# Mutating a nanobody against an endonuclease from Nitrososphaerota

The target is an endonuclease from Nitrososphaerota, or possibly one domain of it: MRGVYLLLLMVERDLRIHVGSLGAVEFKKGYYIYVGSGQKNLEKRIQRHKRRIKKVKWHIDYLTTRSDVKVLKAAAYNLPKKYECIIADILRSMRFKPIRGFGSTDCRCISHLYEVDLDFDRIVDEVSDKIRAKPVELDS

The starting binder is a nanobody, numbered sequentially along its chain: DVQLVESGGGLVQPGGSLRLSCAASESIFRLNSIAWYRQGPGEQRELVAVIYVGGSTKYADSVKGRFTISRDNAKNMVYLLMSNLRPEDTAVYYCNRRWGSPWGQGTQVTVSS

Modelled complex:
């Protein structure tokens, strides 16, 4: 399926990481939500984010290739790619702290990665209400 | 692996009360909001109530003021207290993490005079 997804990440300690064109970026220990999309096999793309060993292609790969960063959960929507930026803007409107420029080099969003609290499901429910769509069920 | 188990269903008269229980593994309980769903005959499964990791709750409009969801973190249990039951509440009730599978067997609630 094609679609848009949110990933919950745990950064297990304060980090300073080189993230491609962004240069050195600081990450506090804590939880983050990344917004992404895929045109095919969305579930395979989500599973790719869970693998540590892979060729770095996207900003998110600089995080997920680290042993001190974990992908904890995902929520996915069967929606067109344009909803990637719509959802990222909804997260901005909820006043979460952005990692500026992360994952947004080809769009006008402030960021596609936000510092959040642990309550991922509540955030996803609020996003779902605003876009009037429900996440698809994912196998464990 | 099914990691949530429903119990506490039964036959009850209209206006009566019933408490459902959901036992979850510690790993599920720590990271996940737990929700109750129900499925009536020939109907799609619908969300009834959610209790989030942080303790806040959300209810379907049809059950607000009648049902209360709660969690006991020490016992890894989630409860659904159903009060003032109506025949329309008749369904198989399931608990699960949000947007996940697999589903348990559920517990039947039948409200009948």
């Amino acid at each position: 399926m094609r679609g848009v997804y949110l990933l919950l990440l745990m950064v297990e300690r304060d980090l300073r990481i080189h993230v491609g064109s962004l240069g050195a970026v600081e990450f506090k220990k804590g939880y983050y939500i990344y917004v992404g999309s895929g045109q095919k096999n969305l579930e395979k793309r989500i599973q790719r984010h869970k693998r540590r060993i892979k060729k770095v292609k996207w900003h998110i790969d600089y995080l997920t290739t680290r042993s001190d960063v974990k992908v904890l959960k995902a929520a996915a929507y069967n929606l067109p790619k344009k909803y990637e930026c719509i959802i990222a803007d909804i997260l901005r409107s909820m006043r979460f702290k952005p990692i500026r420029g992360f994952g947004s080099t080809d769009c006008r969003c402030i960021s596609h990665l936000y510092e959040v609290d642990l309550d991922f499901d509540r955030i996803v429910d609020e996003v779902s209400d605003k876009i009037r769509a429900k996440p698809v069920e994912l196998d464990s | 692996d099914v990691q949530l188990v429903e119990s506490g269903g039964g036959l009850v008269q209209p206006g009566g009360s019933l408490r459902l229980s959901c036992a979850a593994s510690e790993s599920i309980f720590r990271l996940n909001s737990i929700a109750w769903y129900r499925q009536g005959p020939g109907e799609q499964r619908e969300l009834v109530a959610v209790i989030y990791v942080g303790g806040s709750t959300k209810y379907a409009d049809s059950v607000k003021g009648r049902f209360t969801i709660s969690r006991d973190n020490a016992k890894n249990m989630v409860y659904l207290l159903m009060s003032n039951l109506r025949p329309e509440d008749t369904a198989v009730y399931y608990c699960n993490r949000r947007w996940g599978s697999p589903w348990g067997q559920g517990t039947q609630v039948t409200v009948s005079s």

All structures and binding outcomes here are computed predictions, not measurements.

## Step 1: Ser33→Asn/Arg98→Gly

Given Ser33→Asn/Arg98→Gly, predicted binding drops sharply from that of the starting design, which remains the reference, the best design so far. There, Ser33 in CDR1 rests against target Asp121 and hydrogen-bonds to it through both backbone and side chain, while Arg98 in CDR3 forms a salt bridge with target Asp125. The mutant cannot be placed reliably on the target, so its contacts are unknown, and neither mutation can be blamed alone.

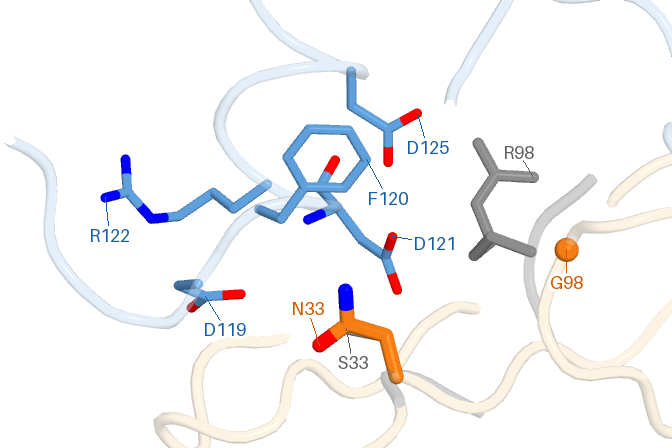
Ser33→Asn/Arg98→Gly overlaid on the reference pose near target Asp121 and Asp125, with old side chains gray, new ones orange and target residues blue. The close-ups each come from a single predicted structure, whose polar contacts are dashed; only those that persist from model to model count as bonds in the text.

## Step 2: Leu31→Gln/Trp99→Ile

With Leu31→Gln/Trp99→Ile installed, the nanobody is expected to prove a far inferior binder, and the pair is discarded. Leu31 in CDR1 only grazes target Leu72, Lys73 and Leu118. Trp99 in CDR3 lies against target Asp121, Val124, Asp125 and Pro135, and its backbone pairs with that of target Leu138. Again no dependable pose emerges. Losing the broad indole surface is a plausible cause, but so is the polar amide at position 31.

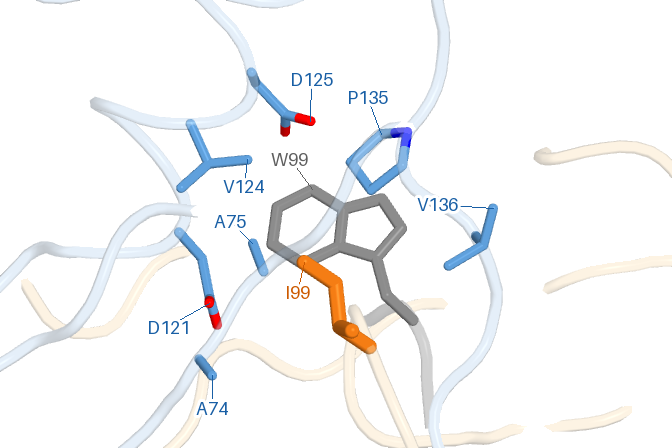
Trp99→Ile overlaid on the reference pose, among target Asp121, Val124, Asp125 and Pro135.

## Step 3: Arg97→Lys/Arg98→Glu

With Arg97→Lys/Arg98→Glu introduced, the computed affinity holds about steady, and the reference stands. Arg97 in CDR3 brushes target Leu138, Asp139 and Ser140, whereas lysine finds no lasting contact. Glu98 replaces the salt bridge to target Asp125 with a nearby like charge, and binder Trp99 loses its contact with that aspartate. The contacts do not explain this tolerance, which suggests that the salt bridge is dispensable here.

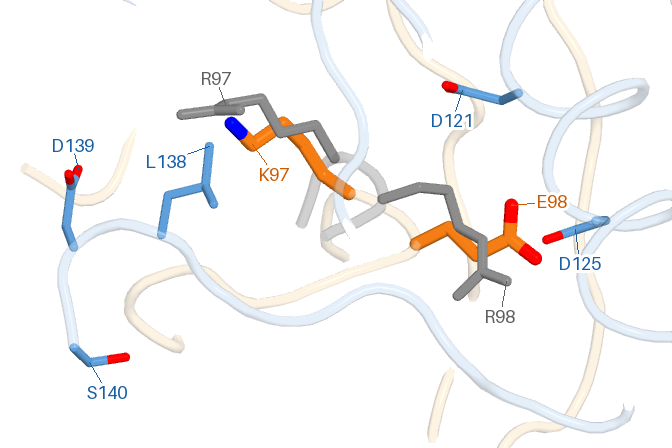
Arg97→Lys/Arg98→Glu beside target Asp125, Leu138, Asp139 and Ser140.

## Step 4: Leu31→Ile/Trp99→Tyr

With Leu31→Ile/Trp99→Tyr in place, the binder is predicted to outperform the reference, and it becomes the new one. Ile31 settles against target Leu72 and Lys73, which leucine hardly reaches. Tyr99 covers less of the target helix than tryptophan, but its hydroxyl hydrogen-bonds to target Asp125, and it keeps the contact with target Pro135 and the backbone bond to target Leu138. Either closer nonpolar packing or the new polar contact could account for the gain.

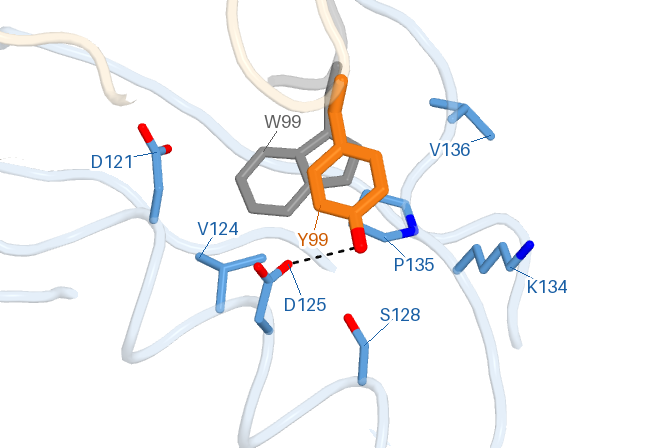
Trp99→Tyr among target Asp121, Val124, Asp125 and Pro135.

## Step 5: Tyr52→Ser

Adding Tyr52→Ser is expected to make binding much weaker, so tyrosine stays. Its ring in CDR2 spans target Asp121, Arg122 and Asp125 on the helix, with a hydrogen bond to the last. Serine instead bonds to target Asp119, and binder Ser33 loses its side-chain bond to target Asp121. A small hydroxyl side chain apparently cannot replace a ring that covers the helix face.

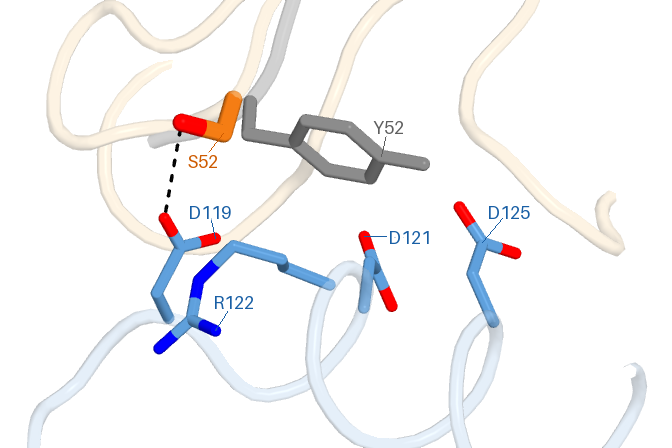
Tyr52→Ser facing target Asp119, Asp121, Arg122 and Asp125.

## Step 6: Ile31→Phe/Ser33→Leu

Given Ile31→Phe/Ser33→Leu, modelled binding stays roughly level, and neither mutation is kept. Phe31 retains contact with target Leu72, reaches target Leu118 and holds target Lys73 by a backbone hydrogen bond in place of packing. Leu33 gives up the hydroxyl bond to target Asp121 but preserves the packing and backbone bond. Meanwhile, binder Tyr99 trades target Asp125 and Pro135 for Glu137, and binder Arg98 stops leaning on target Asp121. Gains and losses may cancel.

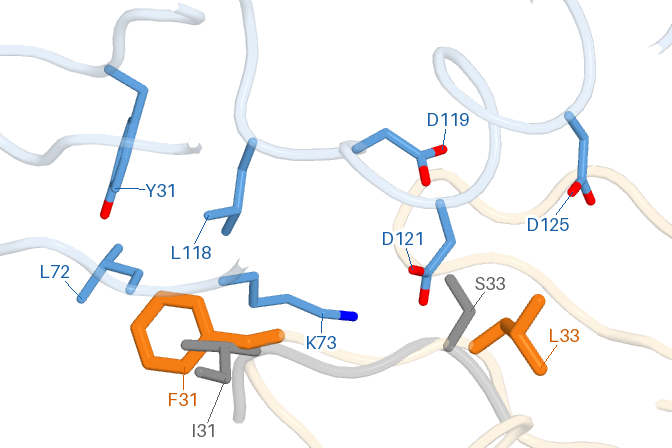
Ile31→Phe/Ser33→Leu near target Leu72, Lys73, Leu118 and Asp121.

## Step 7: Arg98→Asn/Tyr99→Glu

With Arg98→Asn/Tyr99→Glu installed, the nanobody is predicted to be an inferior binder and is set aside. Asn98 offers target Asp125 a hydrogen bond in place of the salt bridge and no longer rests on target Asp121. Glu99 loses the tyrosine's hold on target Asp125, Pro135 and Leu138, merely skimming target Glu137. A carboxylate probably suits this acidic surface poorly, although the two mutations are not separated.

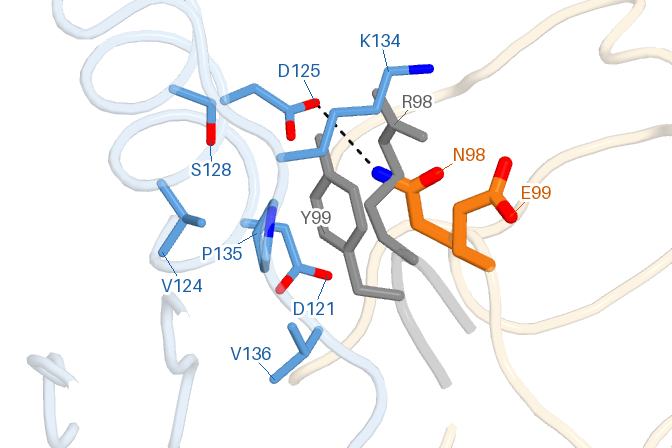
Arg98→Asn/Tyr99→Glu beside target Asp121, Asp125 and Pro135.

## Step 8: Arg97→Tyr

With Arg97→Tyr introduced, the predicted affinity falls, and arginine is retained. In the current reference, Arg97 hydrogen-bonds to the backbone of target Leu138 and both touches and bonds to target Ser140. Tyrosine makes no persistent contact. A long, flexible, positively charged donor seems better fitted than a rigid ring to this acidic end of the target chain.

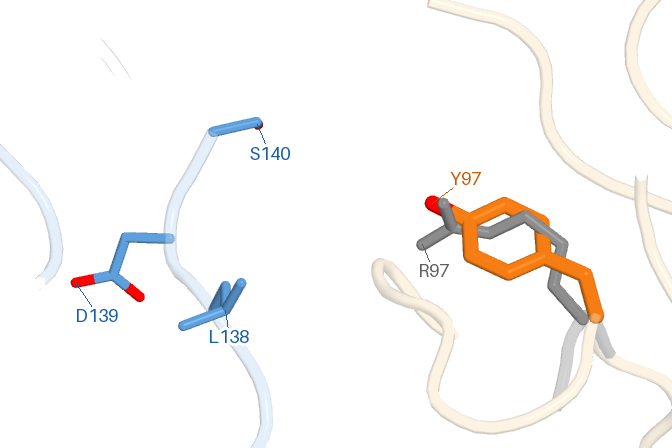
Arg97→Tyr next to target Leu138, Asp139 and Ser140.

## Step 9: Ile31→Gln

With Ile31→Gln in place, the modelled binder underperforms the reference and is dropped. Isoleucine sits against target Leu72 and Lys73, while glutamine scarcely meets the lysine. Other losses follow: binder Asn32 no longer bonds to target Lys73, binder Val53 leaves target Leu118, and the backbone of binder Gly54 releases target Asp119. A nonpolar residue at position 31 may therefore help to seat both CDR1 and CDR2.

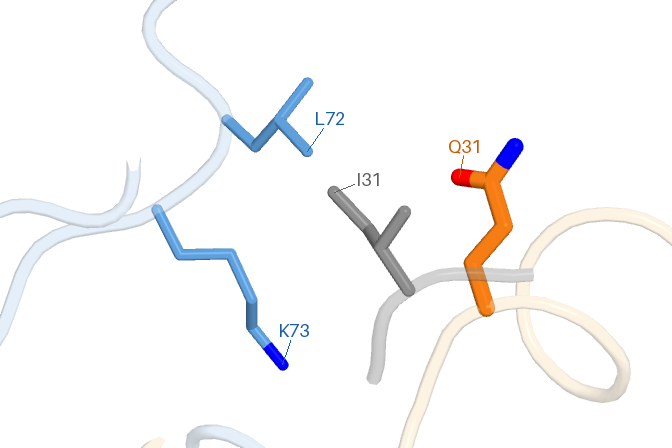
Ile31→Gln beside target Leu72 and Lys73.

## Step 10: Arg97→Phe

Adding Arg97→Phe is predicted to weaken binding, leaving the reference unchanged. Like tyrosine, phenylalanine forfeits the bonds to target Leu138 and Ser140 and finds no stable partner. Binder Tyr99 gains contact with target Asp121, but binder Gly54 loses its bond to target Asp119. Similar results from two rings point to the missing arginine interactions as the likely cost.

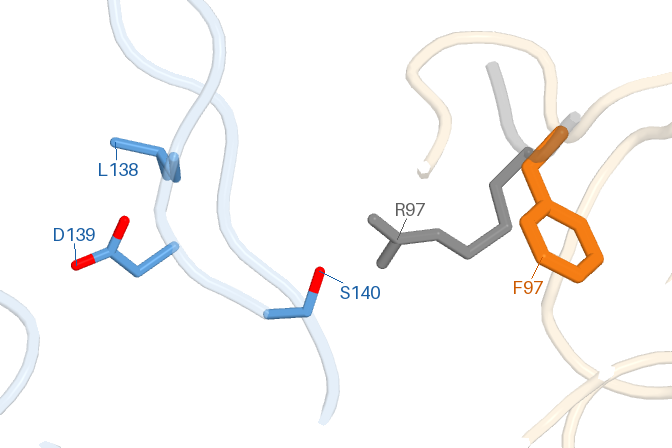
Arg97→Phe alongside target Leu138, Asp139 and Ser140.

## Step 11: Tyr52→Asp/Ser101→Lys

Given Tyr52→Asp/Ser101→Lys, computed binding drops, and the pair is not carried forward. Asp52 exchanges the tyrosine's broad helix contact for a salt bridge with target Arg122. In CDR3, Lys101 replaces a hydrogen bond to target Asp139 with packing along target Glu137 to Asp139 and a backbone bond to target Leu138.

Binder Ile31 gains a backbone bond to target Lys73, but binder Val53, Gly54 and Arg98 lose contacts with target Leu118, Asp119 and Asp121, respectively. Complementary charges seemingly do not make up for the missing ring, although Lys101 may share the blame.

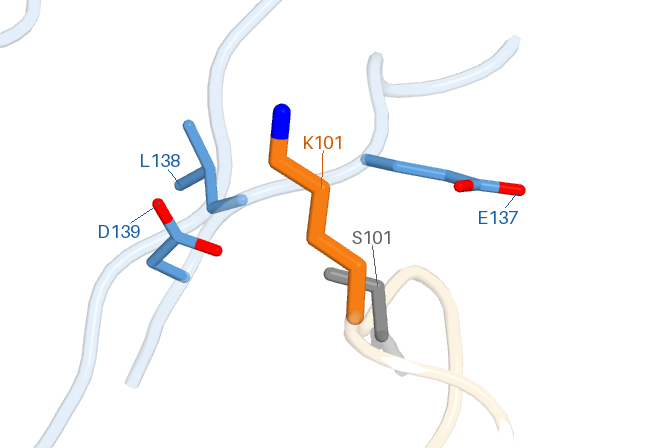
Ser101→Lys beside target Glu137, Leu138 and Asp139.

## Step 12: Tyr52→Trp

With Tyr52→Trp installed, the nanobody is expected to be a poorer binder, so Tyr52 remains. Tryptophan still hydrogen-bonds to target Asp125 and covers target Asp121 and Arg122, but its packing shifts from Asp125 to Asp119. Binder Ile31 gains a backbone bond to target Lys73, while binder Gly54 and Arg98 lose their contacts with target Asp119 and Asp121. The larger ring may unsettle its neighbours, implying that shape matters here as well as aromatic character.

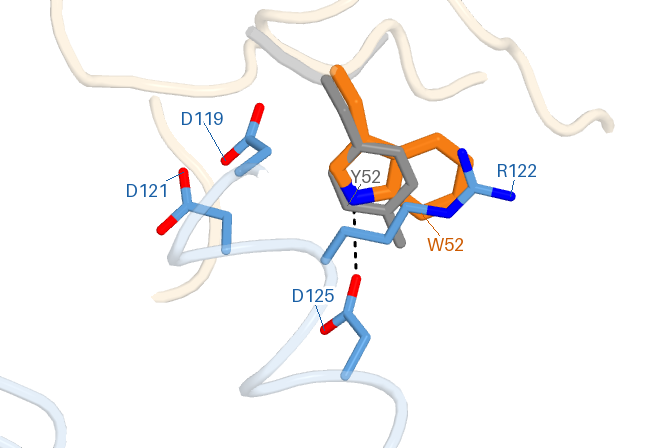
Tyr52→Trp facing target Asp119, Asp121, Arg122 and Asp125.

## Step 13: Ser33→Gly

With Ser33→Gly introduced, the predicted affinity rises, and this variant becomes the reference. Glycine keeps the backbone hydrogen bond to target Asp121 while shedding the serine's side-chain bond and packing, and binder Ile31 loses contact with target Lys73. These losses do not explain the gain. Glycine may let the backbone adopt a more comfortable conformation. Simple relief of crowding is less convincing, since leucine is tolerated here alongside Phe31.

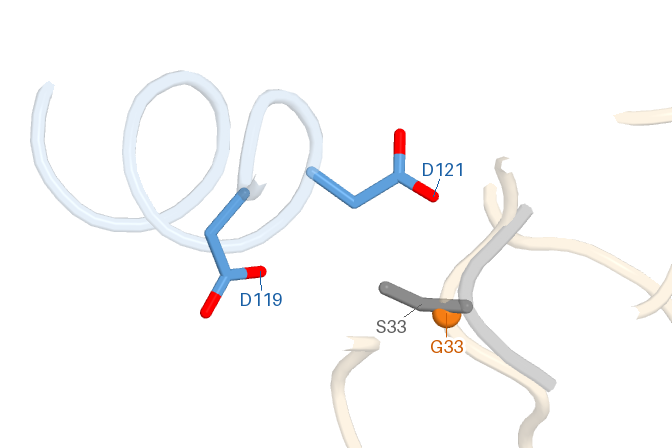
Ser33→Gly near target Asp119 and Asp121.

## Step 14: Tyr99→His/Gly100→Thr

With Tyr99→His/Gly100→Thr in place, the binder is predicted to surpass the reference, and both mutations are carried forward. His99 keeps the contact with target Pro135 and the backbone bond to target Leu138, but not the bond to target Asp125. Thr100 rests on target Ser140, where glycine only skirts target Glu137 and Leu138.

Across the interface, binder Ile31 gains packing with target Lys73 and Leu118, as does binder Asn32 with the same lysine. Binder Lys58 loses its salt bridge to target Asp129, and binder Arg97 retains only its bond to target Ser140. The added packing may outweigh the lost polar contacts, but this step alone cannot credit either mutation.

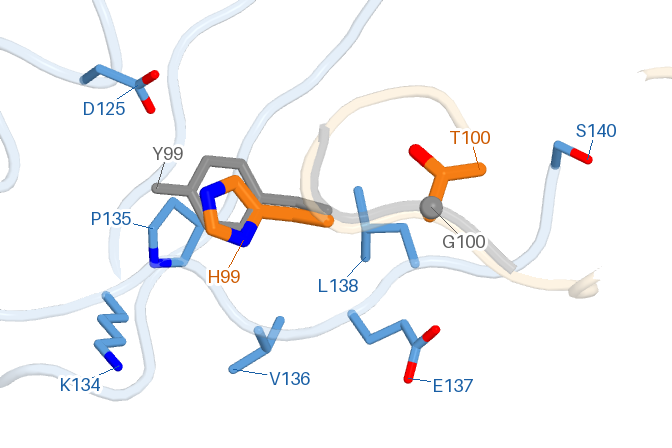
Tyr99→His/Gly100→Thr among target Asp125, Pro135, Leu138 and Ser140.

## Step 15: Ser56→Lys/Ser101→Gly

Adding Ser56→Lys/Ser101→Gly is expected to make binding weaker, and both serines stay. Ser56 in CDR2 lightly touches target Arg122, whereas lysine presses a like charge against it. Ser101 by now lies on target Glu137, pairs its backbone with target Leu138 and Ser140, and bonds to target Asp139. Glycine keeps only glancing contacts there.

Binder His99, Thr100 and framework Trp103 also lose contacts with this terminal segment, while binder Val53, Lys58 and His99 gain polar contacts with target Asp119, Asp129 and Asp125, respectively. Charge repulsion and a loosened CDR3 are both plausible causes.

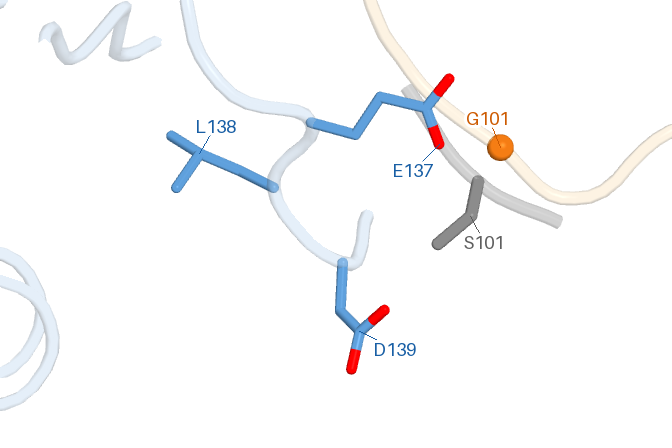
Ser101→Gly next to target Glu137, Leu138 and Asp139.

## Step 16: His99→Tyr

Given His99→Tyr, predicted binding stays about level, and the reference keeps histidine. Both residues lie on target Pro135 and pair with the backbone of target Leu138. Tyrosine also reaches target Lys134, while binder Ile31 slips off target Lys73. Because this reversal leaves Thr100 in place at no evident cost, the threonine probably supplies the gain in step 14.

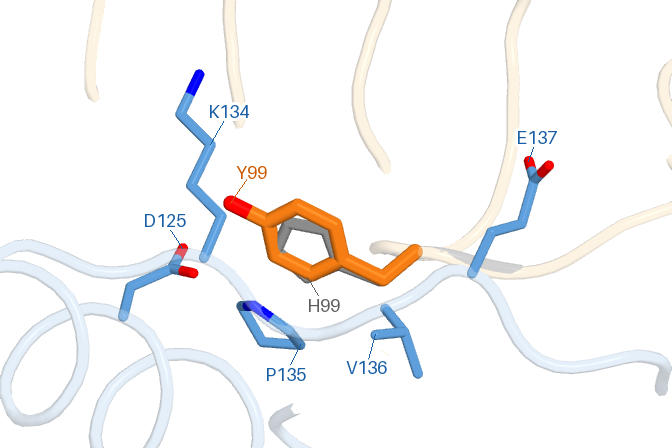
His99→Tyr beside target Asp125, Lys134 and Pro135.

## Step 17: Ile31→Asn/Val53→Pro

With Ile31→Asn/Val53→Pro installed, the nanobody is predicted to prove a far inferior binder, and the pair is rejected. Asn31 replaces packing against target Leu72, Lys73 and Leu118 with a backbone bond to the lysine. Pro53 contacts target Asp119, where valine meets target Leu118. Binder Asn32 also loses its packing with target Lys73, though binder Lys58 regains its salt bridge to target Asp129. Together the mutations abandon the target's leucine patch, a likely reason for the large loss.

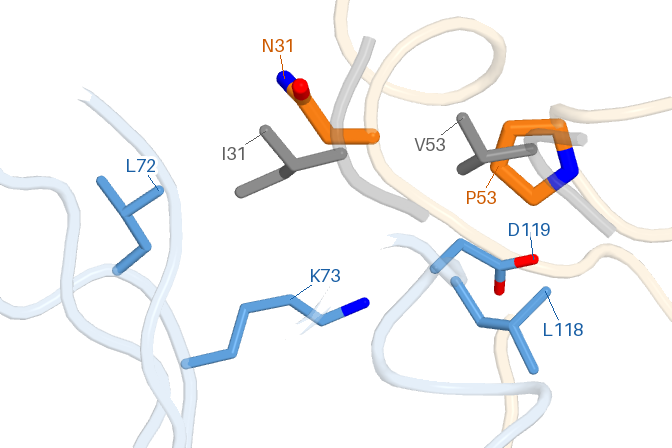
Ile31→Asn/Val53→Pro near target Leu72, Lys73, Leu118 and Asp119.

## The final design: Leu31→Ile/Ser33→Gly/Trp99→His/Gly100→Thr

The best design overall is that of step 14, which builds on steps 4 and 13. It is predicted to bind far better than the starting nanobody, and its interface is modelled with confidence.

Its sequence is: DVQLVESGGGLVQPGGSLRLSCAASESIFRINGIAWYRQGPGEQRELVAVIYVGGSTKYADSVKGRFTISRDNAKNMVYLLMSNLRPEDTAVYYCNRRHTSPWGQGTQVTVSS

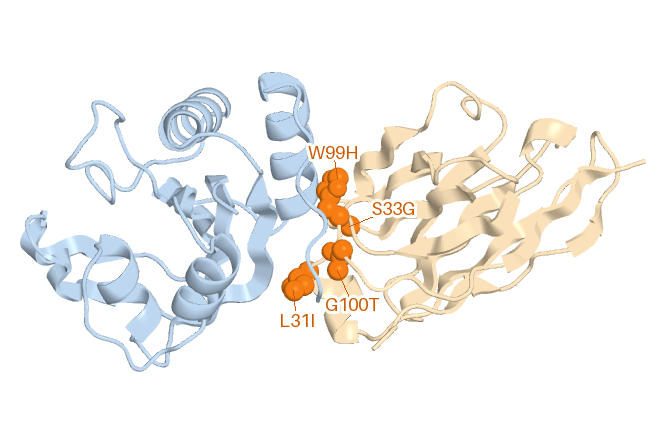
The final complex, with the target pale blue, the binder pale orange and the side chains that differ from the start as orange spheres.

## What this target wants from a binder

The predictions favor a binder that engages three regions. At the patch formed by target Leu72, Lys73 and Leu118, they favor nonpolar side chains, here binder Ile31 and Val53. Every variant with a polar amide at position 31 fares worse.

On the target helix bearing Asp121, Arg122 and Asp125, they favor tyrosine at binder position 52, over both the smaller serine and the larger tryptophan. Glycine is preferred at binder position 33, where the backbone supplies the hydrogen bond. The salt bridges from binder Lys58 and Arg98 appear less important.

Along the target's terminal stretch, Pro135 to Ser140, they favor histidine or tyrosine at binder position 99, threonine at 100, and the hydrogen bonds of binder Arg97 and Ser101, with the CDR3 backbone paired to target Leu138. They argue against aromatic rings at binder position 97 and, on the weaker evidence of paired mutations, against aspartate at 52, proline at 53, lysine at 56, a non-aromatic residue at 99 and glycine at 101. Although the site is rich in charge, fitted packing and backbone hydrogen bonds seem to count for more in the predicted binding than added salt bridges.